The target is a bacterial beta-hydroxyacyl-ACP dehydratase, an enzyme of fatty acid synthesis, with this sequence: MYTSLLKSGRKRSLFVSGTSSVSVNFDQSKIEKILPHRDPFLMIDSIDRVDLQQKSIRGYRRIDPQDPVFKGHFPGRPVYPGVLLMEIIGQMGICLSYLLKHQRTAIEDTDRPLDLRLIKVREVTFLGPVNPGDRLTVVAKSLEEGDLTSMSIGQGLCGDDVKILGLFETYWMG

The starting binder is a nanobody, with this sequence: DVQLQASGGGSVQAGGSLRLSCVASQNIVGDYVMGWYRQVPGSQRERVALIFPFGTKYAGSVEGRFTISRDNAKNSIYLQMNNLKPEDSAVYYCRAELFVEYWGQGTQVTVSS

Backbone model:
Amino acid sequence: MYTSLLKSGRKRSLFVSGTSSVSVNFDQSKIEKILPHRDPFLMIDSIDRVDLQQKSIRGYRRIDPQDPVFKGHFPGRPVYPGVLLMEIIGQMGICLSYLLKHQRTAIEDTDRPLDLRLIKVREVTFLGPVNPGDRLTVVAKSLEEGDLTSMSIGQGLCGDDVKILGLFETYWMG
Amino acid sequence: DVQLQASGGGSVQAGGSLRLSCVASQNIVGDYVMGWYRQVPGSQRERVALIFPFGTKYAGSVEGRFTISRDNAKNSIYLQMNNLKPEDSAVYYCRAELFVEYWGQGTQVTVSS
Repeated sequence: MYTSLLKSGRKRSLFVSGTSSVSVNFDQSKIEKILPHRDPFLMIDSIDRVDLQQKSIRGYRRIDPQDPVFKGHFPGRPVYPGVLLMEIIGQMGICLSYLLKHQRTAIEDTDRPLDLRLIKVREVTFLGPVNPGDRLTVVAKSLEEGDLTSMSIGQGLCGDDVKILGLFETYWMG
Repeated sequence: DVQLQASGGGSVQAGGSLRLSCVASQNIVGDYVMGWYRQVPGSQRERVALIFPFGTKYAGSVEGRFTISRDNAKNSIYLQMNNLKPEDSAVYYCRAELFVEYWGQGTQVTVSS
């Protein structure tokens, strides 16, 4: 059922620019209106494209070479932890779920985070290392949208190289 | 295709208790968002209680009096309704969702004063 999307998602971005995609300019101050996360755990820097018809979103995260995680992961051999990559793509999936639930490509001053929880990781594949200083393109694409439940694919890319692909379930607590 | 069978309704005097049951045709109760809704004639269905894999939520009007629970081995959810009031009278429906929603047939609860 999702095998074709998972196969292509390991090779290339699932965000495809087209007539339904909309340019946006969401910085962290905008993203904070729809995610409850804050520094140092708000891990999406910006969002530049939303597509409500294809149910996809694109944004970015710079991997700060000064991140203290590199001190311990690993000494003399810095590489960004896979679990933090999972968190990054999970946060983008929640952003997408919020925008899809409200059917909007704008974030207003009156927006507040929904109680959306990433509850189940069905699959995560780590396809290559992410290094200090890398710029990560972060993509999410929704596969299923119910009233209280959703499923999405998340990706992190450096350039054209997919580094992580994940399949997540998100629940709206109401 | 999931089928839900609700039962346990009936008539009771105010202050009484009833226990509703909902049996699923497939082993889904541990993975789906399950819930109970109720409807009086001429009104929309209202949410009464939800059970998630990780917690529960209740409508304010029933909190403290109603308890939703699940038994994965029996593919069932339950609604324990205590201290019933006449305004709790309604047809009660069970619902299941994992991306797609399914509804059971209703079971009537009638609370007399």

Numbering is sequential along each chain, not by an antibody scheme, and every residue named with a number above 113 belongs to the target. All structures and outcomes here come from computation, not from experiment.

The site spans the target's strands and adjoining loops. Around Y171, with I119, W172 and M173, it offers a largely hydrophobic surface to the binder's CDR2 and to V33 of CDR1. From E144 to M151, and at E169, it presents acidic side chains and exposed backbone to CDR3. Between these patches, binder L50 rests on target L148, while framework R47 pairs with target D147. Each design is compared with the parent sequence, the best found up to that point.

The first design tries E to P at position 97, in CDR3, and predicted binding drops sharply. E97 lies against target G146, D147 and L148, and hydrogen bonds to the backbone of D147, L148 and T149 and to the T149 side chain. With proline, no reliable pose emerges. Proline cannot supply this polar network, and it may also distort the loop.

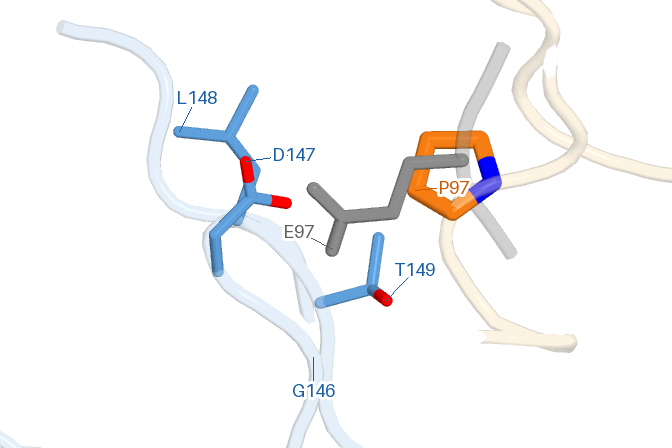
E to P at position 97 beside target G146 to T149, with the old side chain gray, the new one orange and target residues blue. These views use one predicted model apiece and draw its polar contacts as dashes; the description keeps to bonds found in a majority of the models.

After E to Q at position 97 and F to W at position 99, the computed affinity is much lower. F99, also in CDR3, lies against target E144, T149, S150, M151 and E169, and its backbone hydrogen bonds to T149. The new binder cannot be placed with confidence. Glutamine removes a charge close to target D147, but it also trades an acceptor for a donor, which may suit the target's backbone poorly. The larger tryptophan could share the blame.

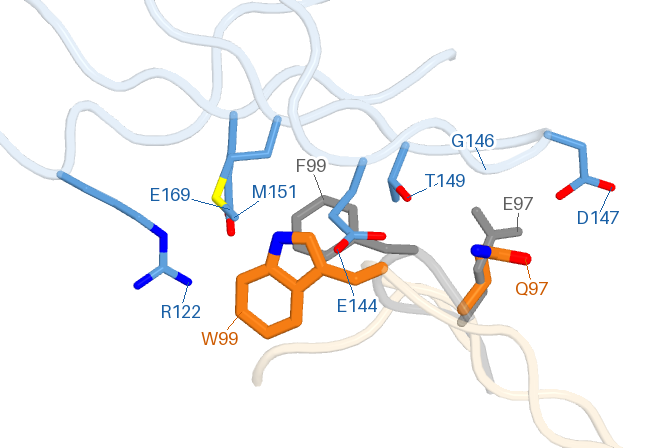
E to Q at position 97 and F to W at position 99, near target D147, T149 and M151.

In terms of binding, P to D at position 53 with R to L at position 95 presumably makes the binder inferior to the parent. P53 in CDR2 packs against target Y171, whereas aspartate finds no stable contact. In CDR3, R95 grazes D147 and L148, and leucine grazes only L148. The R47 salt bridge disappears, as does a backbone hydrogen bond from binder D31 to Y171. A charge beside a hydrophobic patch is a plausible cause, though the replacements are not separated.

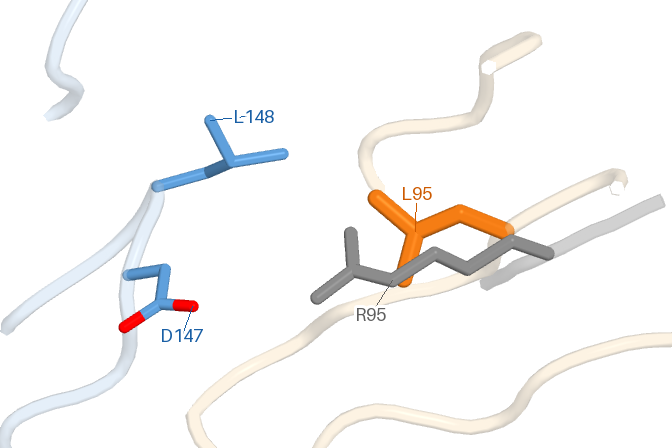
R to L at position 95, near target D147 and L148.

Against this target, P to F at position 53 makes for a better binder in the model. Proline reaches only Y171, while phenylalanine covers both Y171 and I119. Burying more hydrophobic surface apparently outweighs the loss of the D31 hydrogen bond. F53 enters the parent sequence.

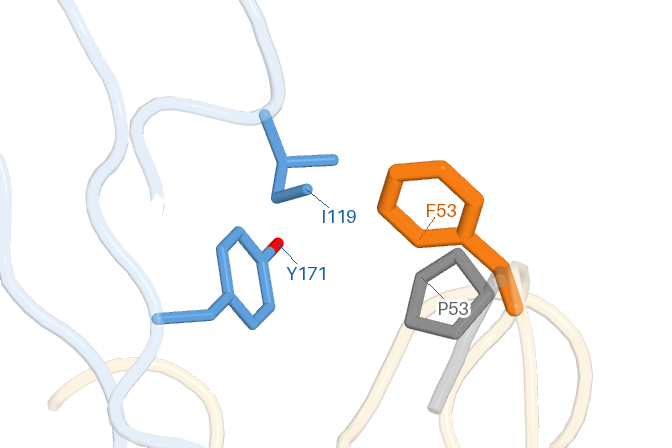
P to F at position 53, beside target I119 and Y171.

With F to I at position 52 and L to I at position 98, the binder is likely far poorer than the parent. In CDR2, I52 keeps phenylalanine's contacts with target Y171 and M173. In CDR3, L98 brushes T149, E169 and Y171, and isoleucine only T149. The larger changes lie elsewhere: binder F53 and F54 both leave Y171, F54 picks up target R117, and the R47 salt bridge breaks. Either branched side chain may have shifted the loops.

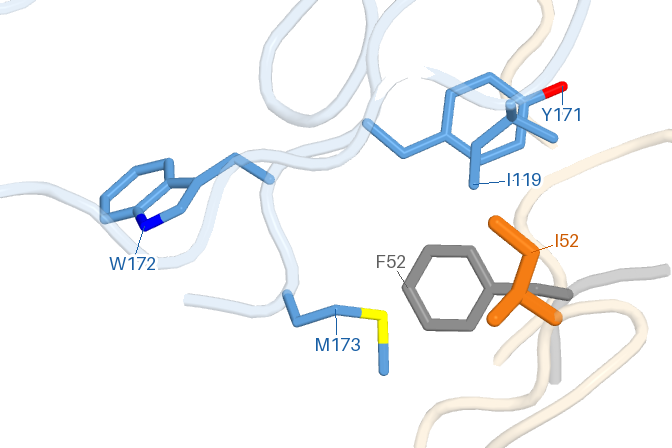
F to I at position 52, near target Y171, W172 and M173.

The binder with Y in place of F at position 54 is predicted to underperform the parent. F54, in CDR2, nestles against target I119, Y171 and M173, but tyrosine gives up all three and merely skims R117. Its hydroxyl probably finds neither room nor a partner on this hydrophobic surface.

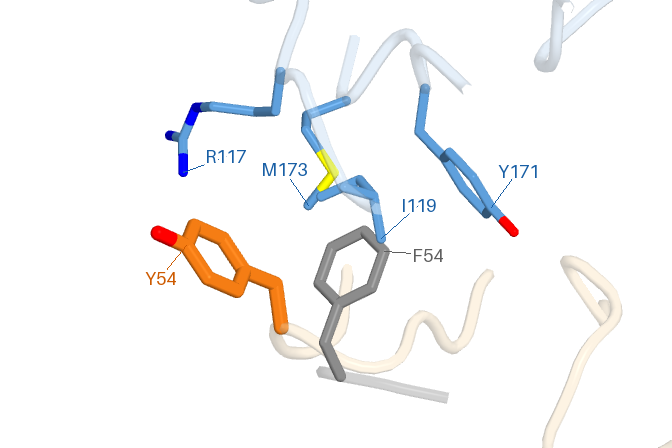
F to Y at position 54, near target R117, I119, Y171 and M173.

The next design tries R to W at position 95 and L to T at position 98, and modelled binding falls steeply, leaving no dependable pose. Both original residues touch the target only lightly, so their contacts do not explain the result. They may help to shape CDR3.

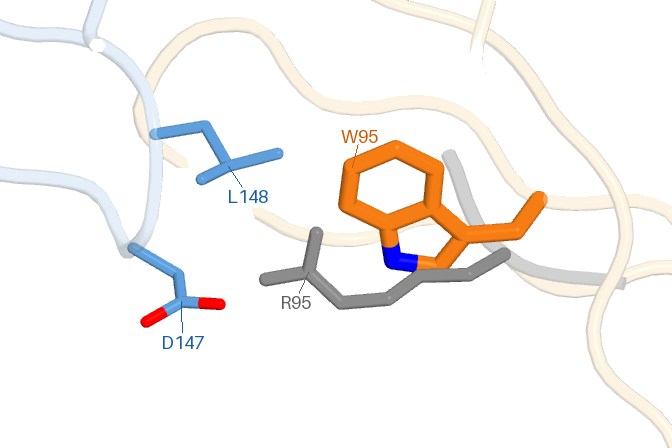
R to W at position 95, near target D147 and L148.

After F to N at position 52 and F back to P at position 53, the predicted affinity is lower. N52 retains target M173 but loses Y171, and P53 has no lasting contact. Binder F54 leaves I119 and Y171, and V33 trades Y171 for L148. New packing by R47 on L148 and L50 on M173 does not appear to compensate for this retreat from Y171.

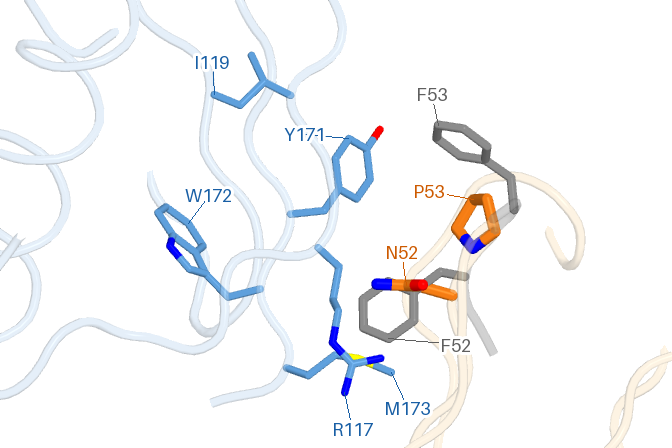
F to N at position 52 and F to P at position 53, near target I119, Y171 and M173.

For binding, F to H at position 53 with F to R at position 99 presumably leaves the design far inferior to the parent. The model gives no trustworthy pose. Both replacements put polar groups where phenyl rings were packed. Arginine might seem suited to the target's E144 and E169, but any such attraction fails to rescue this pair.

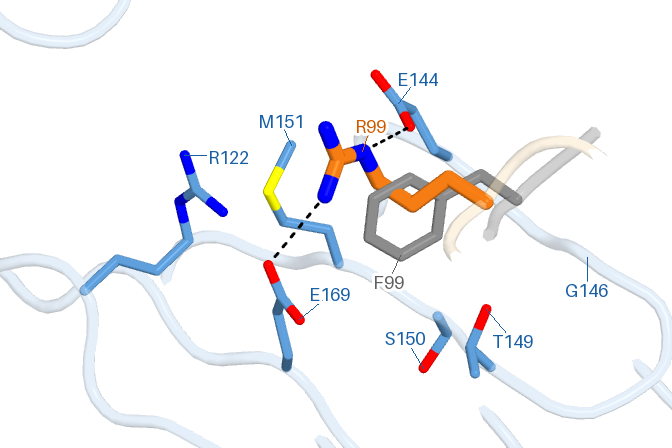
F to R at position 99, near target E144, T149, M151 and E169.

Against the target, F to V at position 54 makes for a worse predicted binder. Valine is hydrophobic but probably too short to reach I119, Y171 and M173, and it holds no steady contact. Binder E97 gains packing on T149, seemingly too little in exchange.

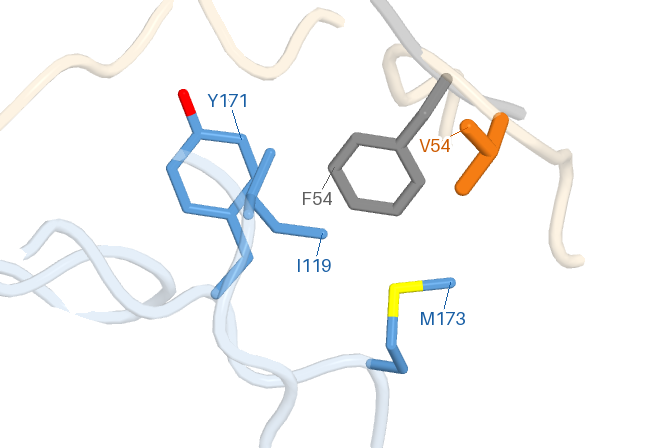
F to V at position 54, near target I119, Y171 and M173.

With F to Y at position 52 and L to K at position 98, the binder is likely better than the parent. Y52 keeps the packing on target Y171 and M173 and adds a hydrogen bond to the backbone of W172. Where leucine made only glancing contacts, K98 forms a salt bridge with E169, although it also approaches the target's positive K120 and R122. Either new polar interaction could account for the gain. Both replacements join F53 in the parent sequence.

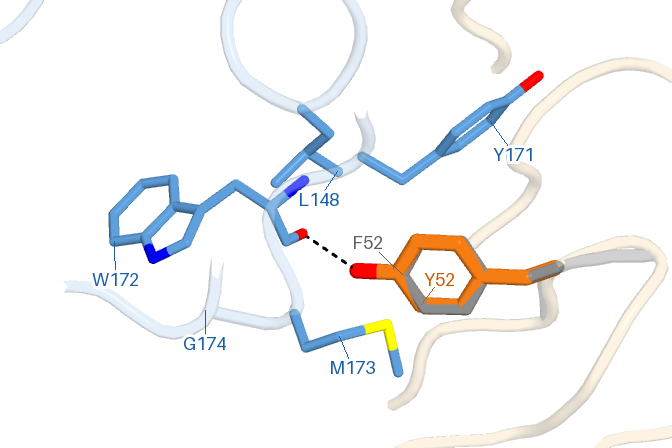
F to Y at position 52, beside target Y171, W172 and M173.

The binder with I in place of F at position 54 is expected to fall far short of the parent. Isoleucine touches target R117, I119 and M173 but misses Y171, perhaps for want of a flat ring. Binder D31 gains a salt bridge with K120, and Y52 gains packing on W172. The contacts do not explain why the loss is so large.

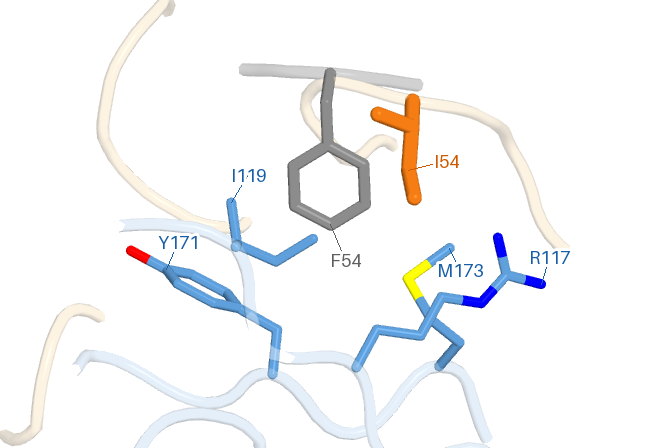
F to I at position 54, near target R117, I119, Y171 and M173.

Another design tries Y back to F at position 52 and F to W at position 53, and computed binding drops sharply. F52 packs on target Y171, W172 and M173 but lacks the hydrogen bond. W53 abandons I119 and Y171 for L118, suggesting that it is too large for the space phenylalanine fills. Binder R95 now pairs with D147, while binder E101 brings a like charge near that residue. Neither replacement can be blamed alone.

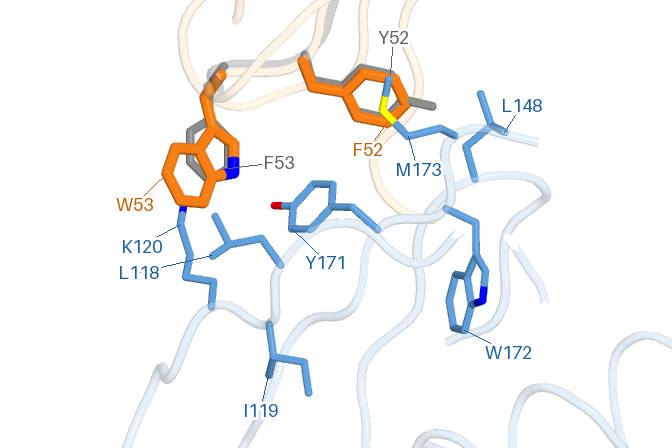
Y to F at position 52 and F to W at position 53, near target L118, I119, Y171 and W172.

After F to M at position 54 and F to W at position 99, the modelled affinity is lower. W99 reproduces phenylalanine's contacts, including the backbone hydrogen bond. M54 keeps target I119 and M173 but loses Y171, as does binder F53. D31 again pairs with K120, and Y52 packs on W172. The lost contacts point toward position 54, without clearing tryptophan.

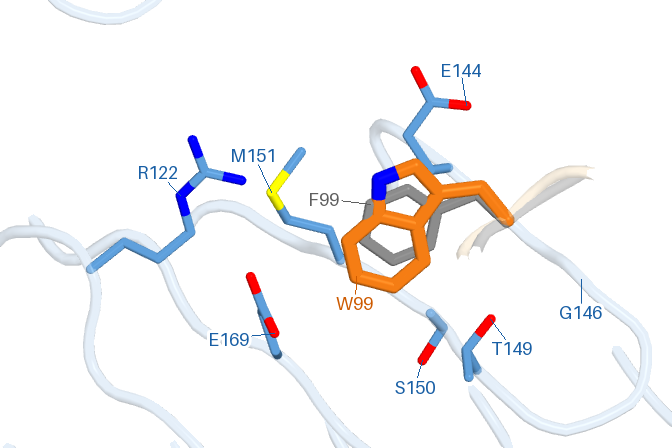
F to W at position 99, near target E144, T149, M151 and E169.

In terms of binding, Y to H at position 52 presumably makes the binder far inferior to the parent. Histidine keeps only target M173, losing Y171 and the hydrogen bond to W172. Binder F53 leaves I119 and Y171, and K57 in CDR2 loses its hydrogen bond to the M173 backbone. D31 gains the K120 salt bridge and V33 reaches L148, yet the smaller, more polar ring seems unable to hold CDR2 in place.

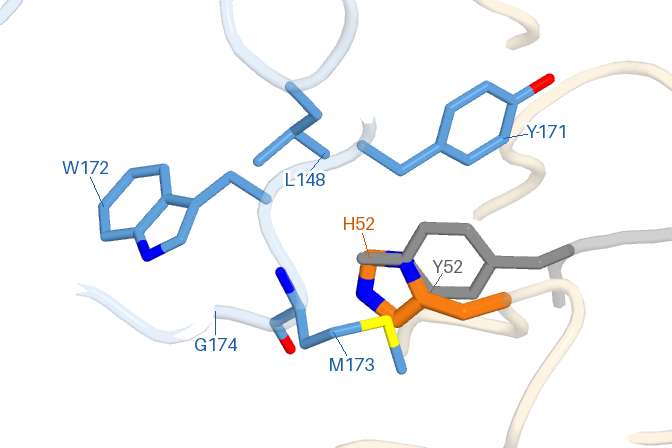
Y to H at position 52, near target Y171, W172 and M173.

The best design overall carries F to Y at position 52, P to F at position 53 and L to K at position 98. It is predicted to bind far better than the starting nanobody, with moderate confidence in the modelled interface.

Its sequence is: DVQLQASGGGSVQAGGSLRLSCVASQNIVGDYVMGWYRQVPGSQRERVALIYFFGTKYAGSVEGRFTISRDNAKNSIYLQMNNLKPEDSAVYYCRAEKFVEYWGQGTQVTVSS

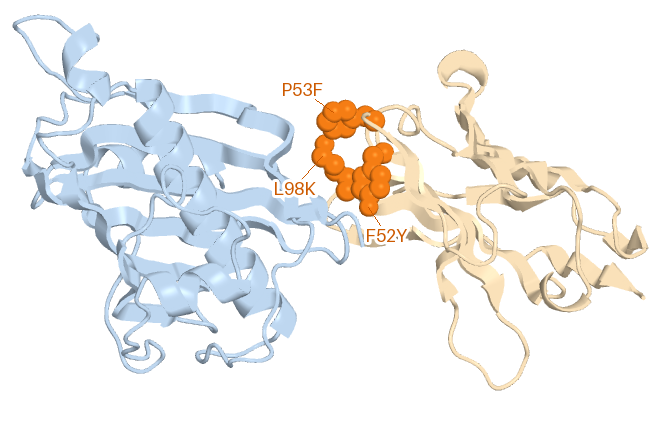
The final complex, with the target pale blue, the binder pale orange and the side chains that differ from the start as orange spheres.

The predictions favor a cluster of aromatic rings in CDR2 around target Y171. Phenylalanines at positions 53 and 54 cover I119 and Y171, the latter also reaching M173, while tyrosine at position 52 combines packing with a hydrogen bond to the W172 backbone. In CDR3 they favor keeping glutamate at position 97 for the backbone of D147 to T149 and phenylalanine at position 99 against M151 and its neighbors. Lysine at position 98, facing E169, is favored in combination with Y52. Binder V33, R47, L50 and K57 complete the interface.

The replacements to avoid, on these predictions, are proline at position 97, histidine at position 52, and tyrosine, valine or isoleucine at position 54. Evidence against the others comes only from pairs. Most broadly, designs that pull CDR2 away from Y171 fare worse in the model, even when they gain a salt bridge elsewhere.